Antibody Fv design against a Bdellovibrio aldehyde-activating protein

The target was the aldehyde-activating protein of Bdellovibrio bacteriovorus, or possibly one domain of it. Its site consisted mostly of strands, with adjoining loops and a few helical residues.

Target sequence: MKILKGSCHCKNIEVEVGIETDPANLQPRSCDCDFCVKHHAAYVSDPRGFLKIQYKSESLLGLYKQGTGTADFIFCQNCGILVGVIYKTPATIYGAVHSHILEANFQEEVTVSPKKLDKQAKTQRWEEVWFPDVMLGP

Starting antibody: VH: EVKLVESGGGLGQPGGSLRLSCATSGFFFHWTAMNWARQPPGKALEWLGFIDIDNGIDTTEYSASVKGRFTISRDNSQGILYLQMNTLRAEDSATYYCARIYDSPDNYWGQGTSVTVSS VL: DVLMTQTPLSLPVSLGDQASISCRFSQSLLHSNGNNHLEWYLQKSGQSPKLLIYKASNRNSGVPDRFSGSGSGTDFTLKISRVEAEDLGVYYCFQLYDTPFTFGGGTKLEIK

Backbone model:
């Protein structure tokens, strides 16, 4: 398992990911929805890995919902950097991380169009593709 | 640091009520699913229910043993989880725990608060 | 509801022994993503439960590698390769695949 680290610009939110796939073989997914285009956002995840999101205080952790309101985008409330996206069930937190905040070299990004999926197909895909071990805390 | 602290335990009467509190800090409380569990003296742990936000609205689920008698609620501005226990029975005597439970290392339990219902 | 049986209820051991605890379920805990939604806890006397294993086989942070979880679907096993004094207590499996979530009946690991 490879460990990658990253943070928002002011370092109030730090991330650590564990991935089984070599970063050089991962293609970040560039989302073409309006919100993600405005952020130039692309995401990485590994269903065999983990995502740890640490924040200095809960007031610095911003959550934003858009569209159907099914997932939460995570950003730093101080510096405005988009960190990632999470989706939860009562028993599991799933997530993906904004590839540009990670200190790693990835393959060329691939464009994806999640907006073409209905809510059930989106959540099913997230449960299969995103990190299934997400820790969100101080 | 994540902290969960239960309070409000004590002696209750059959048919009476008690309200337990769980003071929390160190995590994004409103977003989190929160659980109650209990353990009668010398017996196994029992999950009682949870409260979780779904489409902007708190929803609850309960075990059959307490459904209709106990109510889980929370005050998101104060970060406090509640268990309202009505129509108490002797079998409700137990240590009660609040917990943040996900199938991951994101798993935290309070120290527990003791409830005794006199027969 | 998901029915389960945890065995044995009592497991007397000598220090250094291997120990094995089983949980069996009336339905599969296997999600389509390949994860089994089963946890193992240890509760020492007078303490809160502590998570040992999540998703059937993943050790929580700080859990010694002498603890291992295995199994999939309906049958799961927790093994302790060399029991130490700090391992004594009551072990619980816990399913969080479907509500109501349920604990096993517990296994007391004690010195014979």

Nothing was tested at the bench; all structures and binding effects were computed. Numbering is sequential along each chain. Antibody residues are marked heavy or light, and unmarked residues belong to the target.

Trial 1 made heavy D52R+N55G+Y102K and light H37Y. Heavy Asp52 had formed a salt bridge with Lys88, and heavy Tyr102 had lain along Pro90 to Ile93. Per the model, the set probably impaired recognition. The antibody adopted a different pose, with heavy Lys102 pairing with Asp133 and heavy Arg52 bonding to the Pro90 backbone. Reversing the charge facing Lys88 may have encouraged the move.

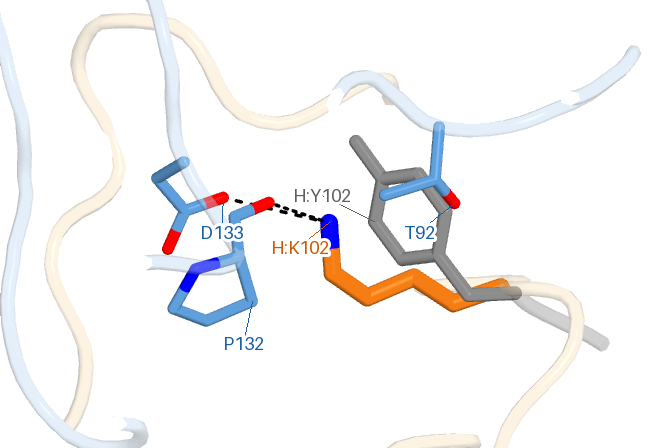
Heavy Y102K near target Thr92, Pro132 and Asp133, with the old binder laid onto the new pose (old side chain gray, new orange, target blue). Here and below, any dashes link polar atoms that lie close in one sampled model; the text goes by what most predictions agree on, which may be fewer bonds.

Trial 2 made heavy Y102V+N107P, replacing the same tyrosine and an asparagine without steady contact. The predicted hold was neither tighter nor looser. Heavy Val102 only grazed Ala91, but heavy Asp103 gained a hydrogen bond to Thr92 and light Phe101 met Ala91, perhaps compensating for the missing ring.

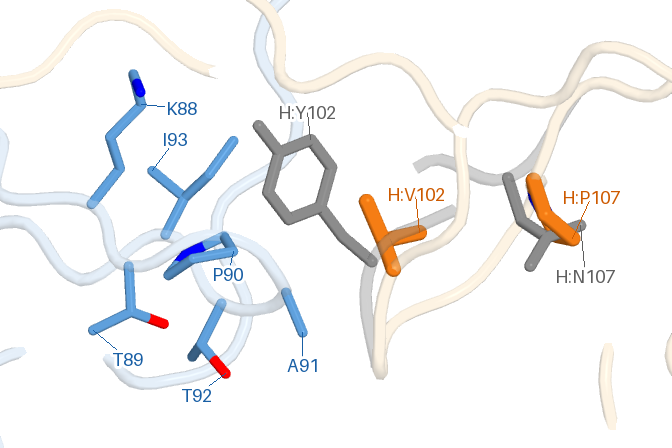
Heavy Y102V+N107P with target Lys88 through Ile93.

Trial 3 made heavy G26R+Y102D and light S32E+N33F. Heavy Tyr102 had covered Pro90 to Ile93, while the light residues had hydrogen-bonded to Gln124, Glu127 and Glu128. Against the running best, the predicted outcome was a large loss. No reliable pose emerged, though repulsion between light Glu32 and the target glutamates was a plausible contributor.

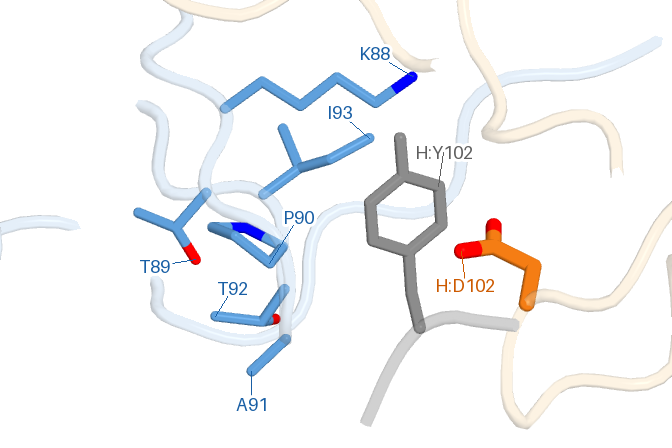
Heavy Y102D with target Lys88 through Ile93.

Trial 4 made heavy I101Y and light H31K+N33R+N35V. Light His31 and light Asn33 had hydrogen-bonded to Glu127; the other two were peripheral. The model suggested that recognition stayed about the same. Light Arg33 rested against Glu128 and light Lys31 brushed Glu127. Neither formed a salt bridge, which may explain why complementary charge brought no benefit.

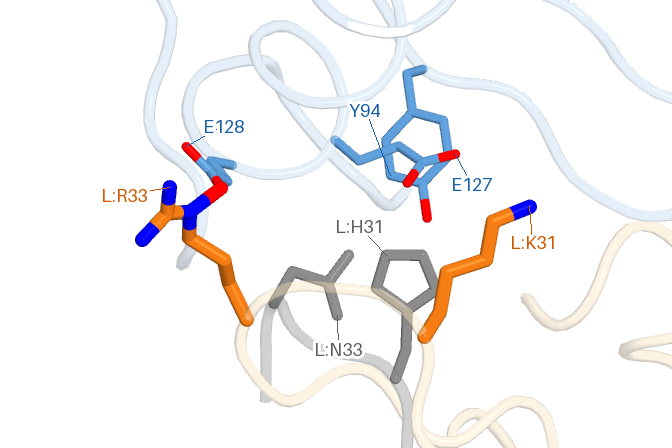
Light H31K+N33R with target Tyr94, Glu127 and Glu128.

Trial 5 made heavy W31V and light L96W. Heavy Trp31 had nestled among Leu63, Ile86, Lys88, Ile93 and Leu136 and bonded to Asp72, while light Leu96 had touched Ala91. The computed hold was far looser, and the antibody could not be placed with confidence. Valine may have underfilled the largely hydrophobic pocket, or the new tryptophan crowded Ala91.

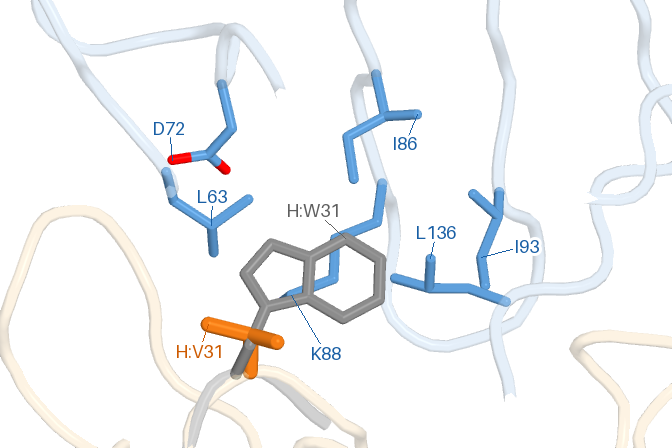
Heavy W31V, laid onto the earlier pose, with target Leu63, Asp72, Ile86, Lys88, Ile93 and Leu136.

Trial 6 made heavy I53L+I101D+P105N and light Y54F. In that order, the old residues had bonded through the backbone to Lys88, grazed Pro90, and rested on Met135 and Asp133. The modelled outcome was a large loss. Without a dependable pose the cause remained open, although a carboxylate beside nonpolar Pro90 could have been costly.

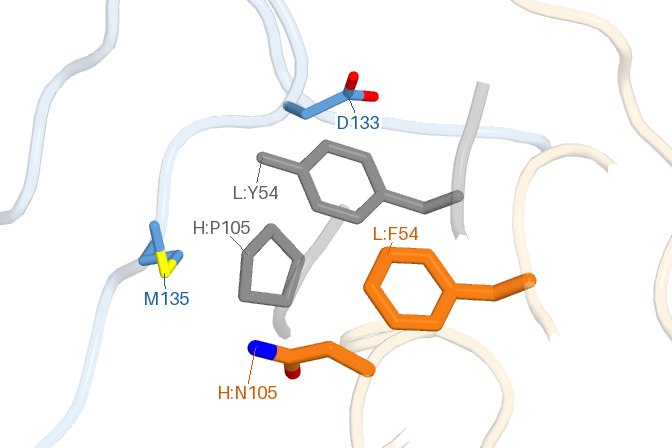
Heavy P105N and light Y54F with target Asp133 and Met135.

Trial 7 made heavy Y102R and light N33R, replacing the ring along Pro90 to Ile93 and the amide beside Glu127 and Glu128. Per the model, the pair probably impaired recognition severely, leaving no trustworthy pose. Light Arg33 had been tolerated in trial 4, so suspicion fell on heavy Arg102, a charge facing an uncharged stretch.

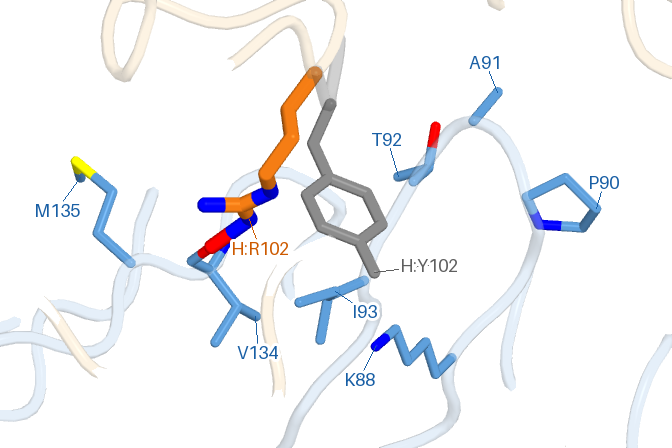
Heavy Y102R with target Pro90 through Ile93, Val134 and Met135.

Trial 8, still working from the starting antibody, made heavy T32Y and light N33D. The threonine had lacked steady contact, and the asparagine had bonded to the Glu127 backbone. The predicted hold was tighter, and this became the running best. Heavy Tyr32 hydrogen-bonded to the Leu136 backbone in place of heavy Arg100, while light Asp33 bonded to Tyr94 and lay against it and Glu127. The longer reach of tyrosine, the new link to Tyr94, or both could have helped.

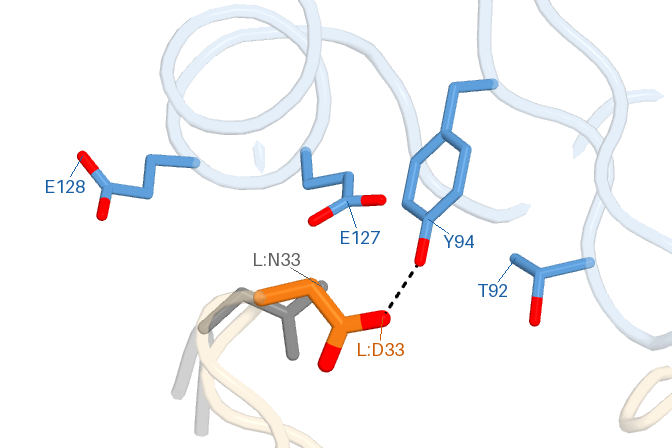
Light N33D with target Thr92, Tyr94, Glu127 and Glu128.

Trial 9 made heavy F28L+A33P+I53T and light H37R. Heavy Phe28 had leaned on Tyr55, Glu58 and Leu61, and heavy Ala33 on Pro90. Compared with the running best, the computed result was a large loss. Heavy Leu28 kept only Glu58, and heavy Pro33 scarcely reached Pro90. The thinner packing probably outweighed new hydrogen bonds from heavy Thr53 to Lys88 and light Arg37 to Tyr94.

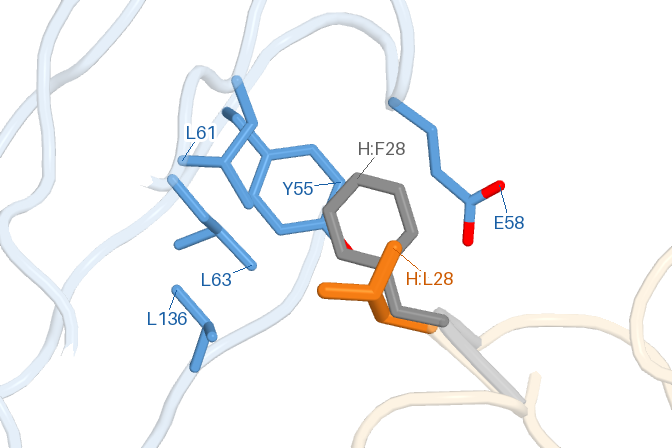
Heavy F28L with target Tyr55, Glu58, Leu61, Leu63 and Leu136.

Trial 10 made heavy W31E+N55Y+D106V+Y108Q. Heavy Trp31 had filled its pocket and heavy Asp106 had touched Met135; the others made only glancing contact. Recognition was predicted to suffer greatly. Heavy Glu31 took over the Lys88 salt bridge from heavy Asp52, but sat near the like charge of Glu58 and left Ile86 and Ile93 behind. An acid seemed poorly suited to this pocket.

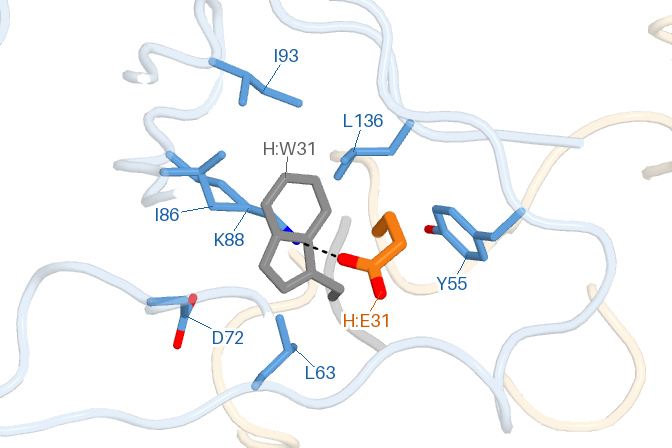
Heavy W31E with target Asp72, Ile86, Lys88, Ile93 and Leu136.

Trial 11 made heavy W31Y+D58V+Y102R+D103N. This altered the pocket tryptophan, a noncontacting aspartate, the ring along Pro90 to Ile93, and a backbone partner of Ala91. The modelled hold was looser. Heavy Tyr31 preserved the pocket contacts, but heavy Arg102 turned toward Ile93 and the Val134 backbone, and heavy Asn103 lost the Ala91 bond. Disturbance of this third heavy-chain loop seemed the likelier cause.

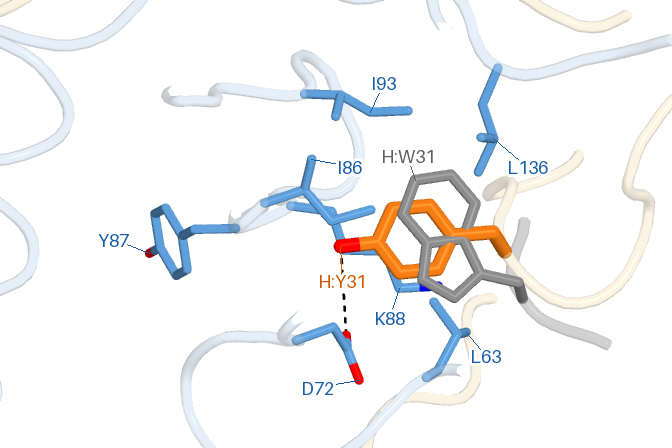
Heavy W31Y with target Asp72, Ile86, Lys88, Ile93 and Leu136.

Trial 12 made heavy Y102T+D103E, at the two positions that had followed Pro90 to Ile93 and bonded to Ala91. The predicted outcome against the running best was a loss. Heavy Glu103 kept the backbone bond and touched Thr92, while heavy Thr102 only skimmed Ala91. Valine had shed similar packing harmlessly in trial 2, so the contacts did not fully explain this result.

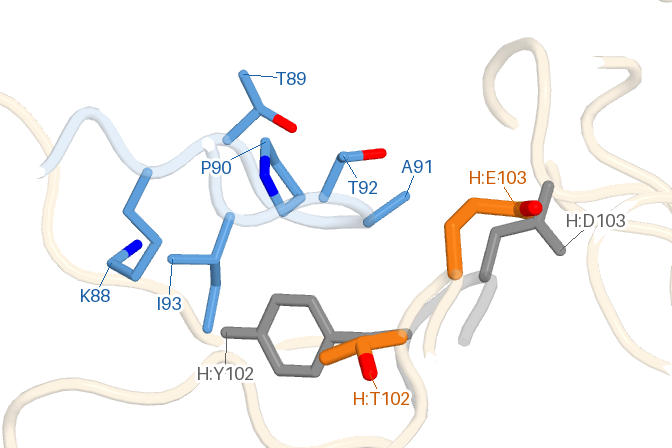
Heavy Y102T+D103E with target Lys88 through Ile93.

Trial 13 made heavy D52Y and light N35F. The aspartate had paired with Lys88, and the asparagine had brushed Pro132. Per the model, recognition probably remained intact, and the running best stayed. The new rings settled on Pro90 and Pro132 respectively, perhaps offsetting the loss of the salt bridge and of the bond from heavy Trp31 to Asp72.

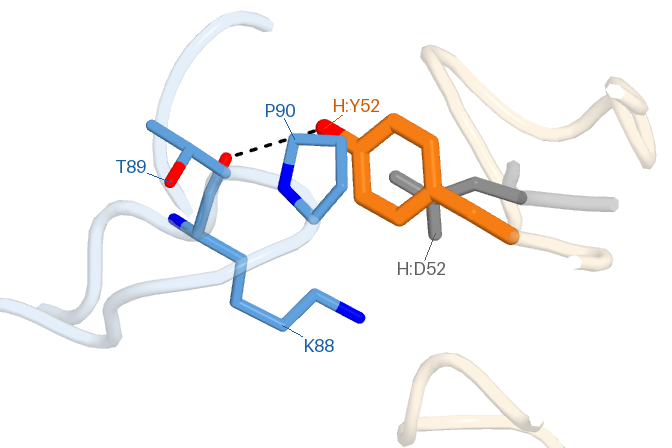
Heavy D52Y with target Lys88, Thr89 and Pro90.

Trial 14 made heavy W31Y+A33V+I53T. The old residues had occupied the pocket, touched Pro90 and grazed Lys88 respectively. The computed hold was tighter, and all three replacements were carried forward. Heavy Tyr31 kept the pocket packing without the Asp72 bond, heavy Val33 met Pro90, and heavy Thr53 made a backbone bond to Lys88. Nearby, heavy Asp54 gained a salt bridge to Lys65, suggesting a better seated second heavy-chain loop. Heavy W31Y and I53T had each appeared in a losing set, so their company apparently mattered.

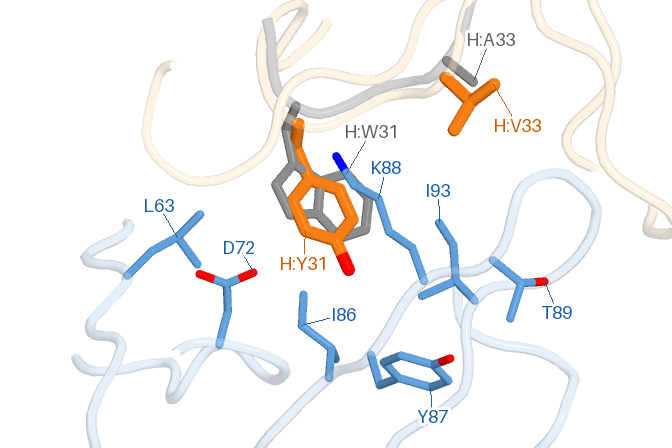
Heavy W31Y+A33V with target Leu63, Asp72, Ile86 through Thr89, and Ile93.

Trial 15 made heavy D52Y and light D33Y+F101H. The old residues had paired with Lys88, bonded to Tyr94 and rested on Pro90 respectively. Relative to the running best, the predicted outcome was a large loss. Heavy Tyr52 lay on Thr89 and Pro90, light Tyr33 left Tyr94 for Gln124, and light His101 made no steady contact. Since heavy D52Y had been tolerated earlier, the light replacements were the stronger suspects.

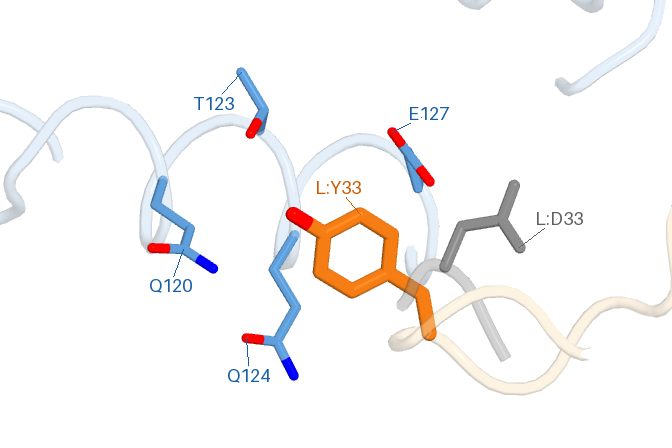
Light D33Y near target Gln120, Thr123, Gln124 and Glu127, with the old binder laid onto the new pose.

Trial 16 made heavy H30S+Y102Q+D103N and light T99I. Heavy Tyr102 had covered Ala91 to Ile93 and heavy Asp103 had bonded to Ala91; the others had little or no contact. Per the model, the set probably enhanced recognition, and it was kept. Heavy Gln102 touched Ile93, heavy Asn103 retained the backbone bond, and light Ile99 brushed Pro90. Heavy Phe28 gained packing and a backbone bond with Leu136, so the benefit may have been indirect, with no single replacement clearly responsible.

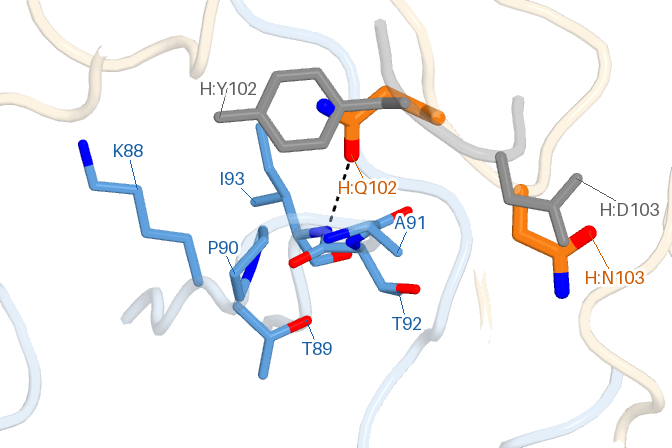
Heavy Y102Q+D103N with target Lys88 through Ile93.

That design was the best overall, with predicted binding far better than at the start. It carried heavy H30S+W31Y+T32Y+A33V+I53T+Y102Q+D103N and light N33D+T99I.

Final antibody: VH: EVKLVESGGGLGQPGGSLRLSCATSGFFFSYYVMNWARQPPGKALEWLGFIDTDNGIDTTEYSASVKGRFTISRDNSQGILYLQMNTLRAEDSATYYCARIQNSPDNYWGQGTSVTVSS VL: DVLMTQTPLSLPVSLGDQASISCRFSQSLLHSDGNNHLEWYLQKSGQSPKLLIYKASNRNSGVPDRFSGSGSGTDFTLKISRVEAEDLGVYYCFQLYDIPFTFGGGTKLEIK

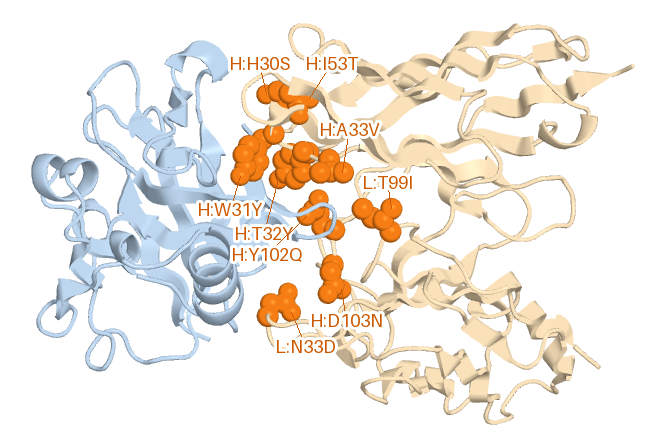
The whole final complex, with the target pale blue, the binder pale orange and side chains that differ from the start as orange spheres.

The predictions favored an aromatic first heavy-chain loop: phenylalanine at heavy 28 against Tyr55 and Leu61, tyrosine or tryptophan at heavy 31 among Ile86, Ile93 and Leu136, and tyrosine at heavy 32 reaching the Leu136 backbone. They also favored nonpolar cover for Pro90 and Ala91, from heavy Val33, heavy Phe50, light Leu96 and light Phe101. The preferred polar links joined light Asp33 to Tyr94, heavy Asp54 to Lys65, and the backbones of heavy 53 and 103 to Lys88 and Ala91. Heavy Asp52 paired with Lys88 but appeared replaceable.

Heavy 102 did not require a ring, accepting glutamine or valine in suitable company, but every set placing a charge or threonine there fared worse. Other choices to avoid were a small or acidic residue at heavy 31, a smaller one at heavy 28, and an aromatic at light 33. Because replacements always came in groups, these preferences remained inferences about predicted binding.